Q: The target is a bacterial HTH arsR-type domain-containing protein: MTDEIKRGNAEGQFEKEQHLDEETLFVVSQTFKALSDPTRIRILNLLCTDEHSVNDIAEILDLSQSTVSHQLRFLKNLRLVKFRREGTTLYYSKDDDHIMNLLKQAIEHATHN

The starting antibody Fv, numbered sequentially along its heavy (H:) and light (L:) chains, is: VH: QVQLVQSGAEVKKPGSSVKVSCKASGGSLNIRSISWVRQAPGQGLEWMGWINILAGEINYAQKFQGRVIITADESSNTAYMELNSLKSEDTAVYYCAKRLVTPVSSSSRNRYKLSSIWGQGTMVTVSS VL: DIVLTQTPLSLPVSLGDQASISCRSSQSLVNSDGTTDLHWYLQKPGQSPKLLIYKVSNRVSGVPDRFSGSGSGTDFTLKISRVEAEDLGVYFCSQRNSDARRTFGAGTKLELK

A model of the two together, with the target as the first chain:
Amino acid sequence: MTDEIKRGNAEGQFEKEQHLDEETLFVVSQTFKALSDPTRIRILNLLCTDEHSVNDIAEILDLSQSTVSHQLRFLKNLRLVKFRREGTTLYYSKDDDHIMNLLKQAIEHATHN
Amino acid sequence: QVQLVQSGAEVKKPGSSVKVSCKASGGSLNIRSISWVRQAPGQGLEWMGWINILAGEINYAQKFQGRVIITADESSNTAYMELNSLKSEDTAVYYCAKRLVTPVSSSSRNRYKLSSIWGQGTMVTVSS
Amino acid sequence: DIVLTQTPLSLPVSLGDQASISCRSSQSLVNSDGTTDLHWYLQKPGQSPKLLIYKVSNRVSGVPDRFSGSGSGTDFTLKISRVEAEDLGVYFCSQRNSDARRTFGAGTKLELK
Repeated sequence: MTDEIKRGNAEGQFEKEQHLDEETLFVVSQTFKALSDPTRIRILNLLCTDEHSVNDIAEILDLSQSTVSHQLRFLKNLRLVKFRREGTTLYYSKDDDHIMNLLKQAIEHATHN
Repeated sequence: QVQLVQSGAEVKKPGSSVKVSCKASGGSLNIRSISWVRQAPGQGLEWMGWINILAGEINYAQKFQGRVIITADESSNTAYMELNSLKSEDTAVYYCAKRLVTPVSSSSRNRYKLSSIWGQGTMVTVSS
Repeated sequence: DIVLTQTPLSLPVSLGDQASISCRSSQSLVNSDGTTDLHWYLQKPGQSPKLLIYKVSNRVSGVPDRFSGSGSGTDFTLKISRVEAEDLGVYFCSQRNSDARRTFGAGTKLELK
């Protein structure tokens, strides 16, 4: 096989068929990056069972509210969490049962023998 | 038998340093989030600082900023508080303390139950 | 830092009396979700402090119902309806702010007349 074809010079090499488009690949990649952080894992695990305010999460995990808020904003942008507004307070909850199920499987794998 | 066990009493000279250890033992108790509080003889409680290694957060009370170093070693389940440039005013019992939080799934307003666990205290005496 | 002012500093009682201890904060302790991270500790002679009441009015498991907490904003009260010998010691109020920083009141010594 020639180096020209293998190195994918711009015009002679292109992707013919993909089972996942680029936008989907990006979202999947970013979702796994989000799930790789211990703080975000603990936040998501809390939100699996009930909604919580920023203060609730900060109290339960013993974190500053600013840290919790930054993490929730990141998770919301990836559609892993959602919120509802009640007055001036935002209550966060899980957005996607599929991702929460993936997290549960990963936790079971880590604790299973 | 879940407890925080601290290192023994110390006698120090002014200008020296002390490093107090706090080991979590029994059950699944961890040192991921630990506060340090001191109490001079006959005085009240004084918060020194706190560490949460989950997020890498550390905060020190302004009074101790620059003199206190709080660390934690997850592999040995032990936290440490080091106080430098000791003065006679630093004579106190030093406590480590941890919040114990149990989330509660409920329609009520109570979303968790809180309790605390404190070490037995470490007397540090600073005298010339 | 948030200053907590306790009154009285010494409270002599007879067993069976009602006792009332005040804690005043230099600023409002109300979080955006309406909760308040104001707590009460008891330190018995020769012992480490123990949490009695958290978030103004919630008793820790095992704390007798003769202990009650109340208040809002900047003014908080701990009441003991019928003082028993095991209740003697020093009571501290404490707060946890949005940065997970804490302060304590100076303490109120509950002692026999």

A: All structures and binding effects here are model predictions, not measurements.

Q: Does H:L54D/H:R111K compromise binding relative to the start?

A: No, it's a predicted improvement, and becomes the current lead. H:D54 replaces leucine's packing against target R42 with a salt bridge. H:K111 keeps arginine's salt bridge to D50 but lets go of the E51 backbone and D56. The new charge pair may help, but neither change is tested alone.

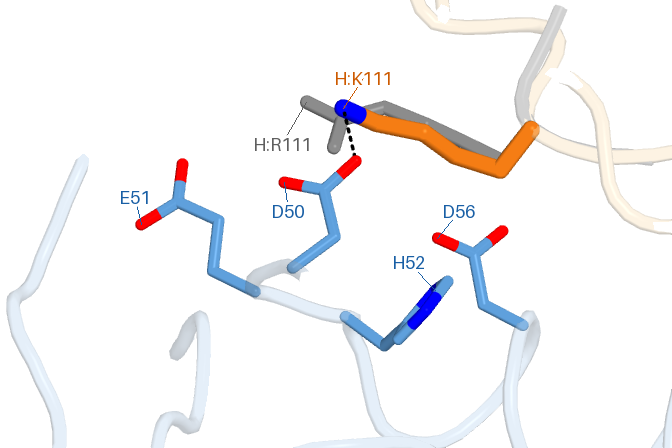
H:R111K near D50, E51, H52 and D56, with the old side chain gray, the new one orange and target residues blue. These views use one predicted model apiece and draw its polar contacts as dashes; a bond that most other predictions lack is treated as absent in the text.

Q: Predict the consequence of H:R32Y/H:P103T for target engagement.

A: Probably stronger engagement, so both changes carry forward. In the first heavy loop, H:R32 sits near the target's positive R42, whereas neutral tyrosine merely grazes L61. In the third, threonine packs against I60 where proline has no lasting contact. Reduced repulsion and added packing could both contribute.

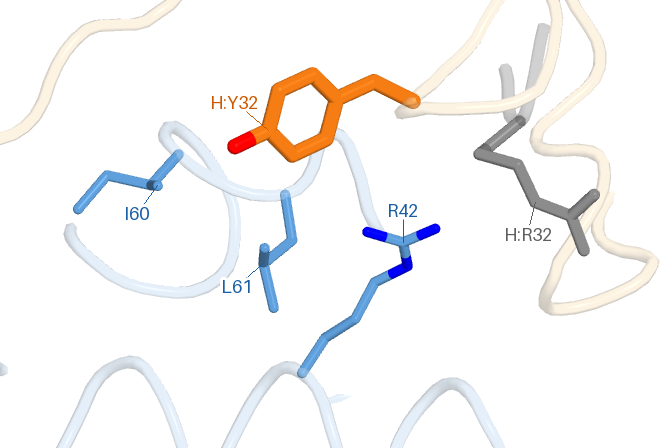
H:R32Y with target R42, I60 and L61.

Q: Is L:R96T/L:A100H a downgrade from the current lead?

A: Yes, a large predicted downgrade. L:R96, in the third light loop, forms salt bridges with E59 and D62 and hydrogen bonds to the A58 and L63 backbones. Short, neutral threonine holds none of these. L:H100 gains a hydrogen bond to D62, which apparently cannot replace that network.

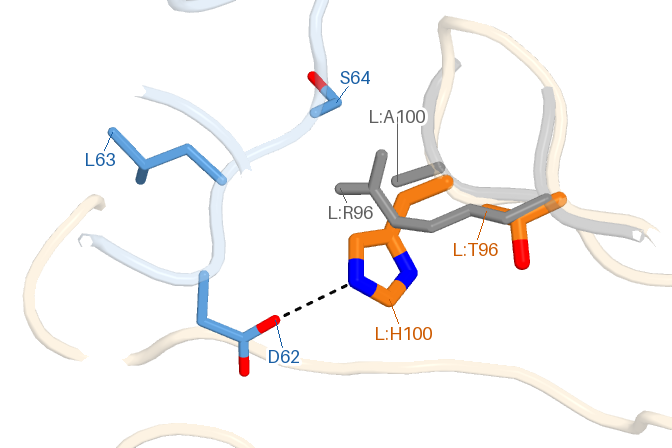
L:R96T/L:A100H near target D62, L63 and S64, with the old binder overlaid on the new pose.

Q: What's the likely effect of H:D54G/L:D33E?

A: Likely no real change in binding, so the lead stays. Glycine gives up the R42 salt bridge but makes a backbone hydrogen bond to T39. The longer L:E33 keeps its bond to S53 and reaches the V54 and N55 backbones. Gains and losses may cancel.

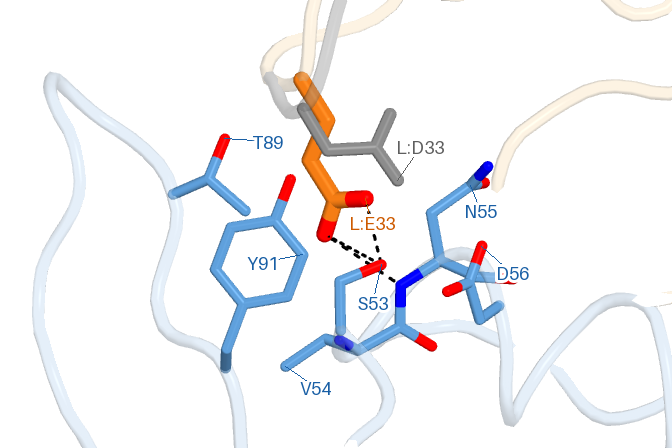
L:D33E with target S53, V54, N55, D56, T89 and Y91.

Q: Does H:S33Y/H:K111Q compromise binding?

A: Yes, severely, in the prediction. Small H:S33 hydrogen-bonds to D62, while tyrosine lies against R42 instead. Neutral H:Q111 loses the D50 salt bridge. The pose shifts, and H:W50 also releases D62. Crowding, lost charge or both could be responsible.

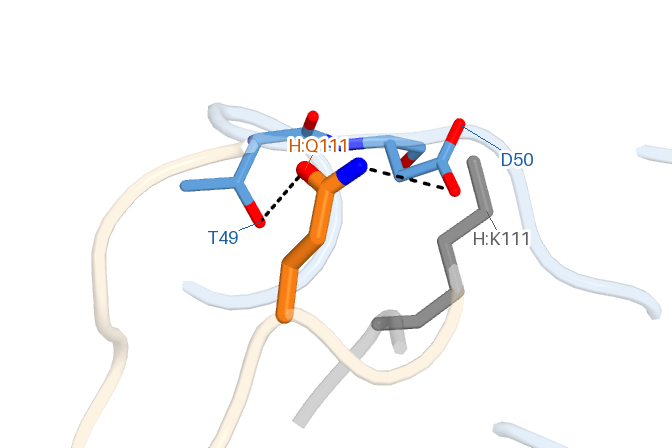
H:K111Q near target T49 and D50, with the old binder overlaid on the new pose.

Q: What would H:D54L/L:D37S do to engagement?

A: Probably strengthen it, and this becomes the lead. The restored leucine packs against P38 and R42, so the salt bridge there is evidently dispensable. L:S37 replaces an acid beside the target's acidic E59 with a hydroxyl that hydrogen-bonds to it. Relieving that repulsion is a plausible cause, though not isolated.

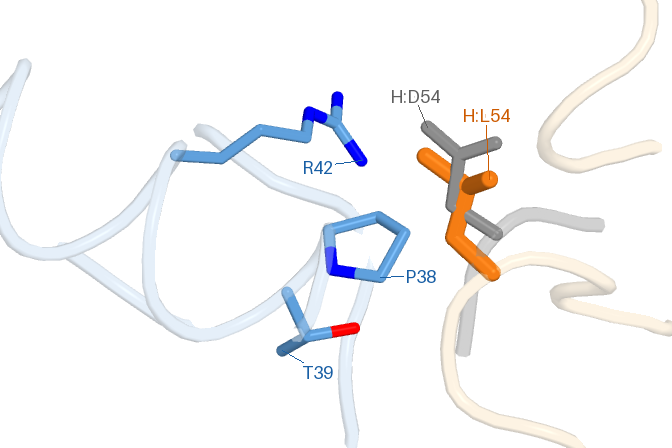
H:D54L with target P38, T39 and R42.

Q: Should H:L54F/H:A55F count as a downgrade?

A: Yes, a predicted downgrade. H:F54 keeps R42 but loses P38. H:F55 packs against T39 and T67, but alanine's backbone hydrogen bond to T39 disappears. Adjacent rings may be too bulky for this part of the second heavy loop.

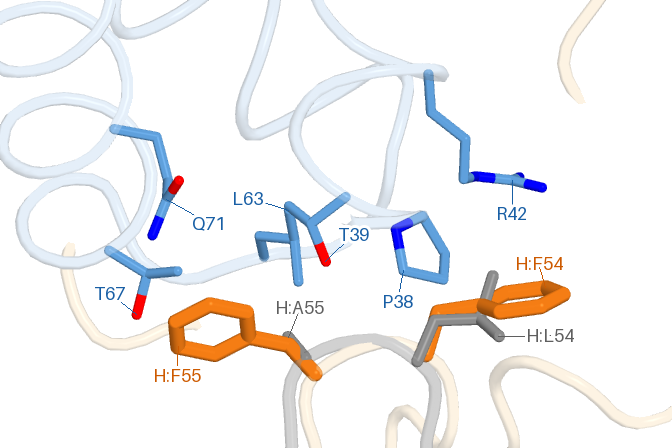
H:L54F/H:A55F with target P38, T39, R42, L63, T67 and Q71.

Q: What's the likely effect of H:R109N/L:T35Q?

A: Likely no real difference in binding. H:R109 only brushes Y91, so asparagine forfeits little by making no stable contact. L:Q35 moves threonine's hydrogen bond from N55 to D56, while L:N31 picks up bonds to N55 and Q65. The exchange looks even, and the lead stands.

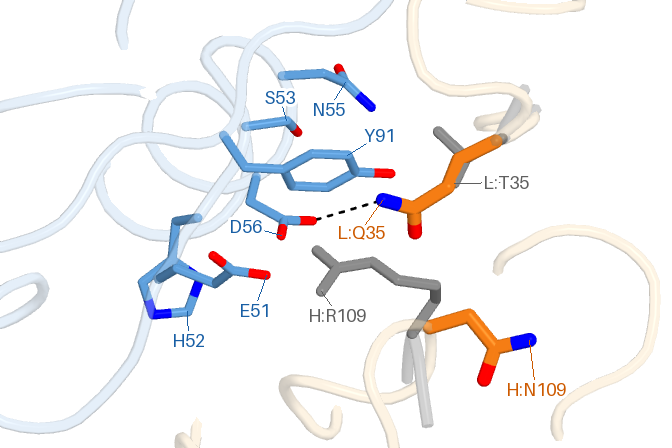
L:T35Q/H:R109N with target E51, H52, S53, N55, D56 and Y91.

Q: Does H:T103V/H:S106Y compromise binding?

A: No, it's predicted to match the lead, which is retained. Valine, shaped like threonine, keeps I60 and adds hydrophobic contact with L46, without evident benefit. Position H:106 only skims D50 as either serine or tyrosine.

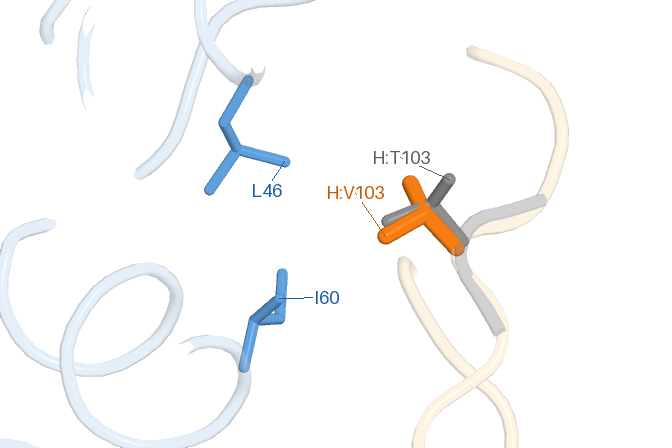
H:T103V with target L46 and I60.

Q: Predict the consequence of H:Y32N/L:D33R.

A: Probably weaker engagement. H:32 is marginal to R42 either way. L:D33 hydrogen-bonds to S53 and packs against N55, while arginine abandons both for Q65. Neighboring L:S32 also loses its backbone bond to T89. Reversing the charge near acidic D56 looks attractive, but seems to unsettle the first light loop.

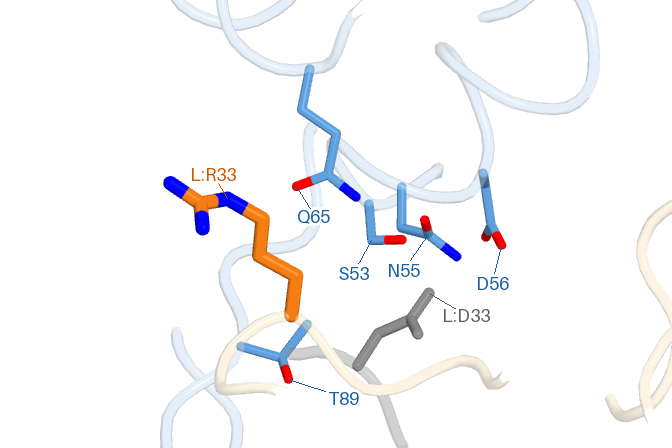
L:D33R with target S53, N55, D56, Q65 and T89.

Q: Is H:A55P/L:R102Y a step down?

A: Yes, a predicted step down. Proline has no backbone NH to donate, and alanine's hydrogen bond to T39 is lost. Tyrosine cannot maintain the salt bridge between L:R102 and D62, although H:R99 gains one there. Either loss could explain the result.

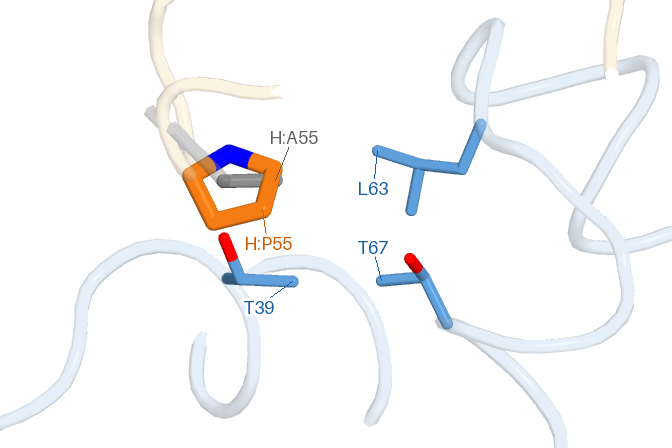
H:A55P with target T39, L63 and T67.

Q: What's the likely effect of H:K111R/L:S98V?

A: Likely no real change in binding, so the lead holds. Arginine, like lysine, pairs with D50 and packs against H52, which makes lysine a doubtful explanation for the first mutant's gain. L:V98 preserves serine's backbone-to-backbone bond with Q65.

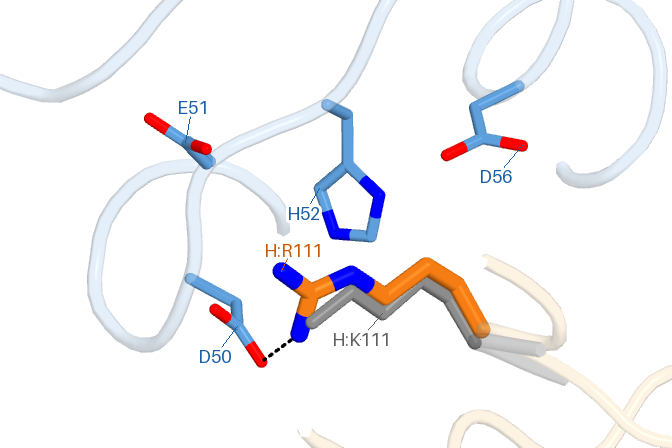
H:K111R with target D50, E51, H52 and D56.

Q: Does H:Y32I/H:L54E compromise binding?

A: No, the prediction matches the lead, and neither change is kept. Isoleucine hardly reaches R42, much like tyrosine. H:E54 retains packing against P38 and R42, trading the T39 backbone bond for an R42 salt bridge. An acid here offers no clear advantage.

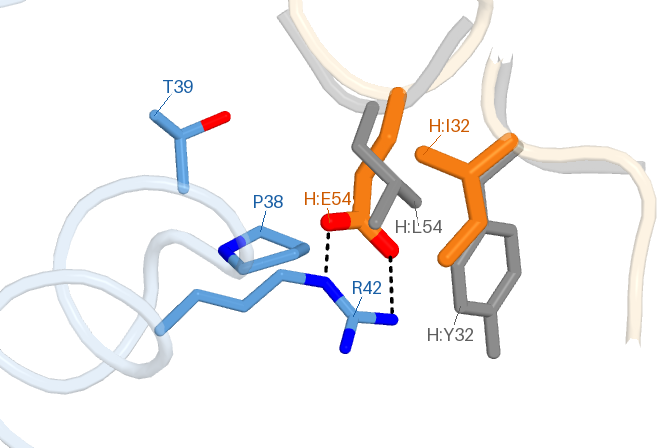
H:L54E/H:Y32I with target P38, T39 and R42.

Q: Predict the consequence of H:R109Y/L:S98M.

A: Probably no change in engagement. H:Y109 loses arginine's glancing contact with Y91 and finds no firm replacement. L:M98 packs against Q65 and keeps the main-chain bond, which seems indifferent to the side chains tried.

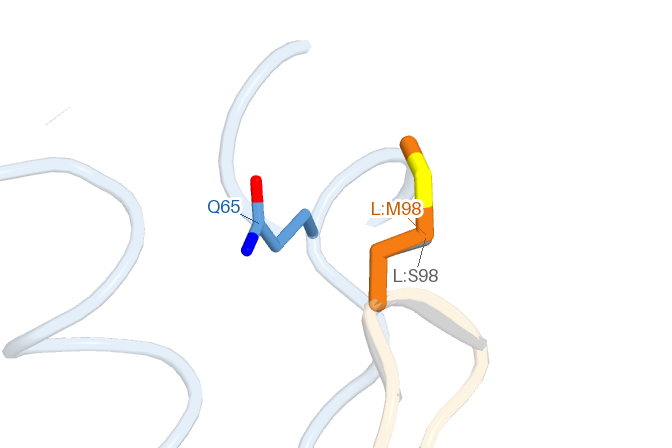
L:S98M with target Q65.

Q: Which design is best overall?

A: The lead from the sixth mutant, predicted to bind far better than the start, with a confidently modelled interface. It carries H:R32Y/H:P103T/H:R111K/L:D37S, with H:L54 restored: VH: QVQLVQSGAEVKKPGSSVKVSCKASGGSLNIYSISWVRQAPGQGLEWMGWINILAGEINYAQKFQGRVIITADESSNTAYMELNSLKSEDTAVYYCAKRLVTTVSSSSRNKYKLSSIWGQGTMVTVSS VL: DIVLTQTPLSLPVSLGDQASISCRSSQSLVNSDGTTSLHWYLQKPGQSPKLLIYKVSNRVSGVPDRFSGSGSGTDFTLKISRVEAEDLGVYFCSQRNSDARRTFGAGTKLELK

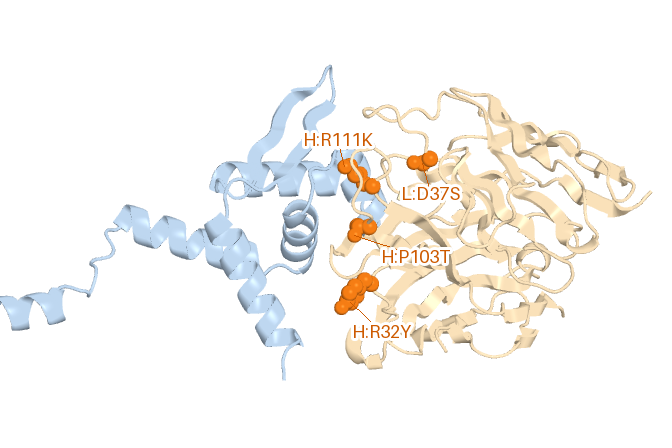
The final complex, with the target pale blue, the binder pale orange and side chains differing from the start as orange spheres.

Q: What does this target want from a binder?

A: The predictions favor positive and hydrogen-bonding partners around its acidic E59 and D62: arginines at L:96, L:102 and H:99, serines at H:33 and L:37, and tryptophan at H:50. Target D50 suits lysine or arginine at H:111, and I60 suits threonine or valine at H:103.

At the edges, they favor a neutral H:32 near R42, aspartate or glutamate at L:33 for S53, and alanine at H:55 for its backbone bond to T39. Leucine serves at H:54, though acids are tolerated, and L:98 and H:109 appear permissive.

They argue against stripping charge from L:96, L:102 or H:111, and against rings at H:33, paired phenylalanines at H:54 and H:55, proline at H:55 or arginine at L:33. Because the changes come in pairs, each individual preference remains an inference.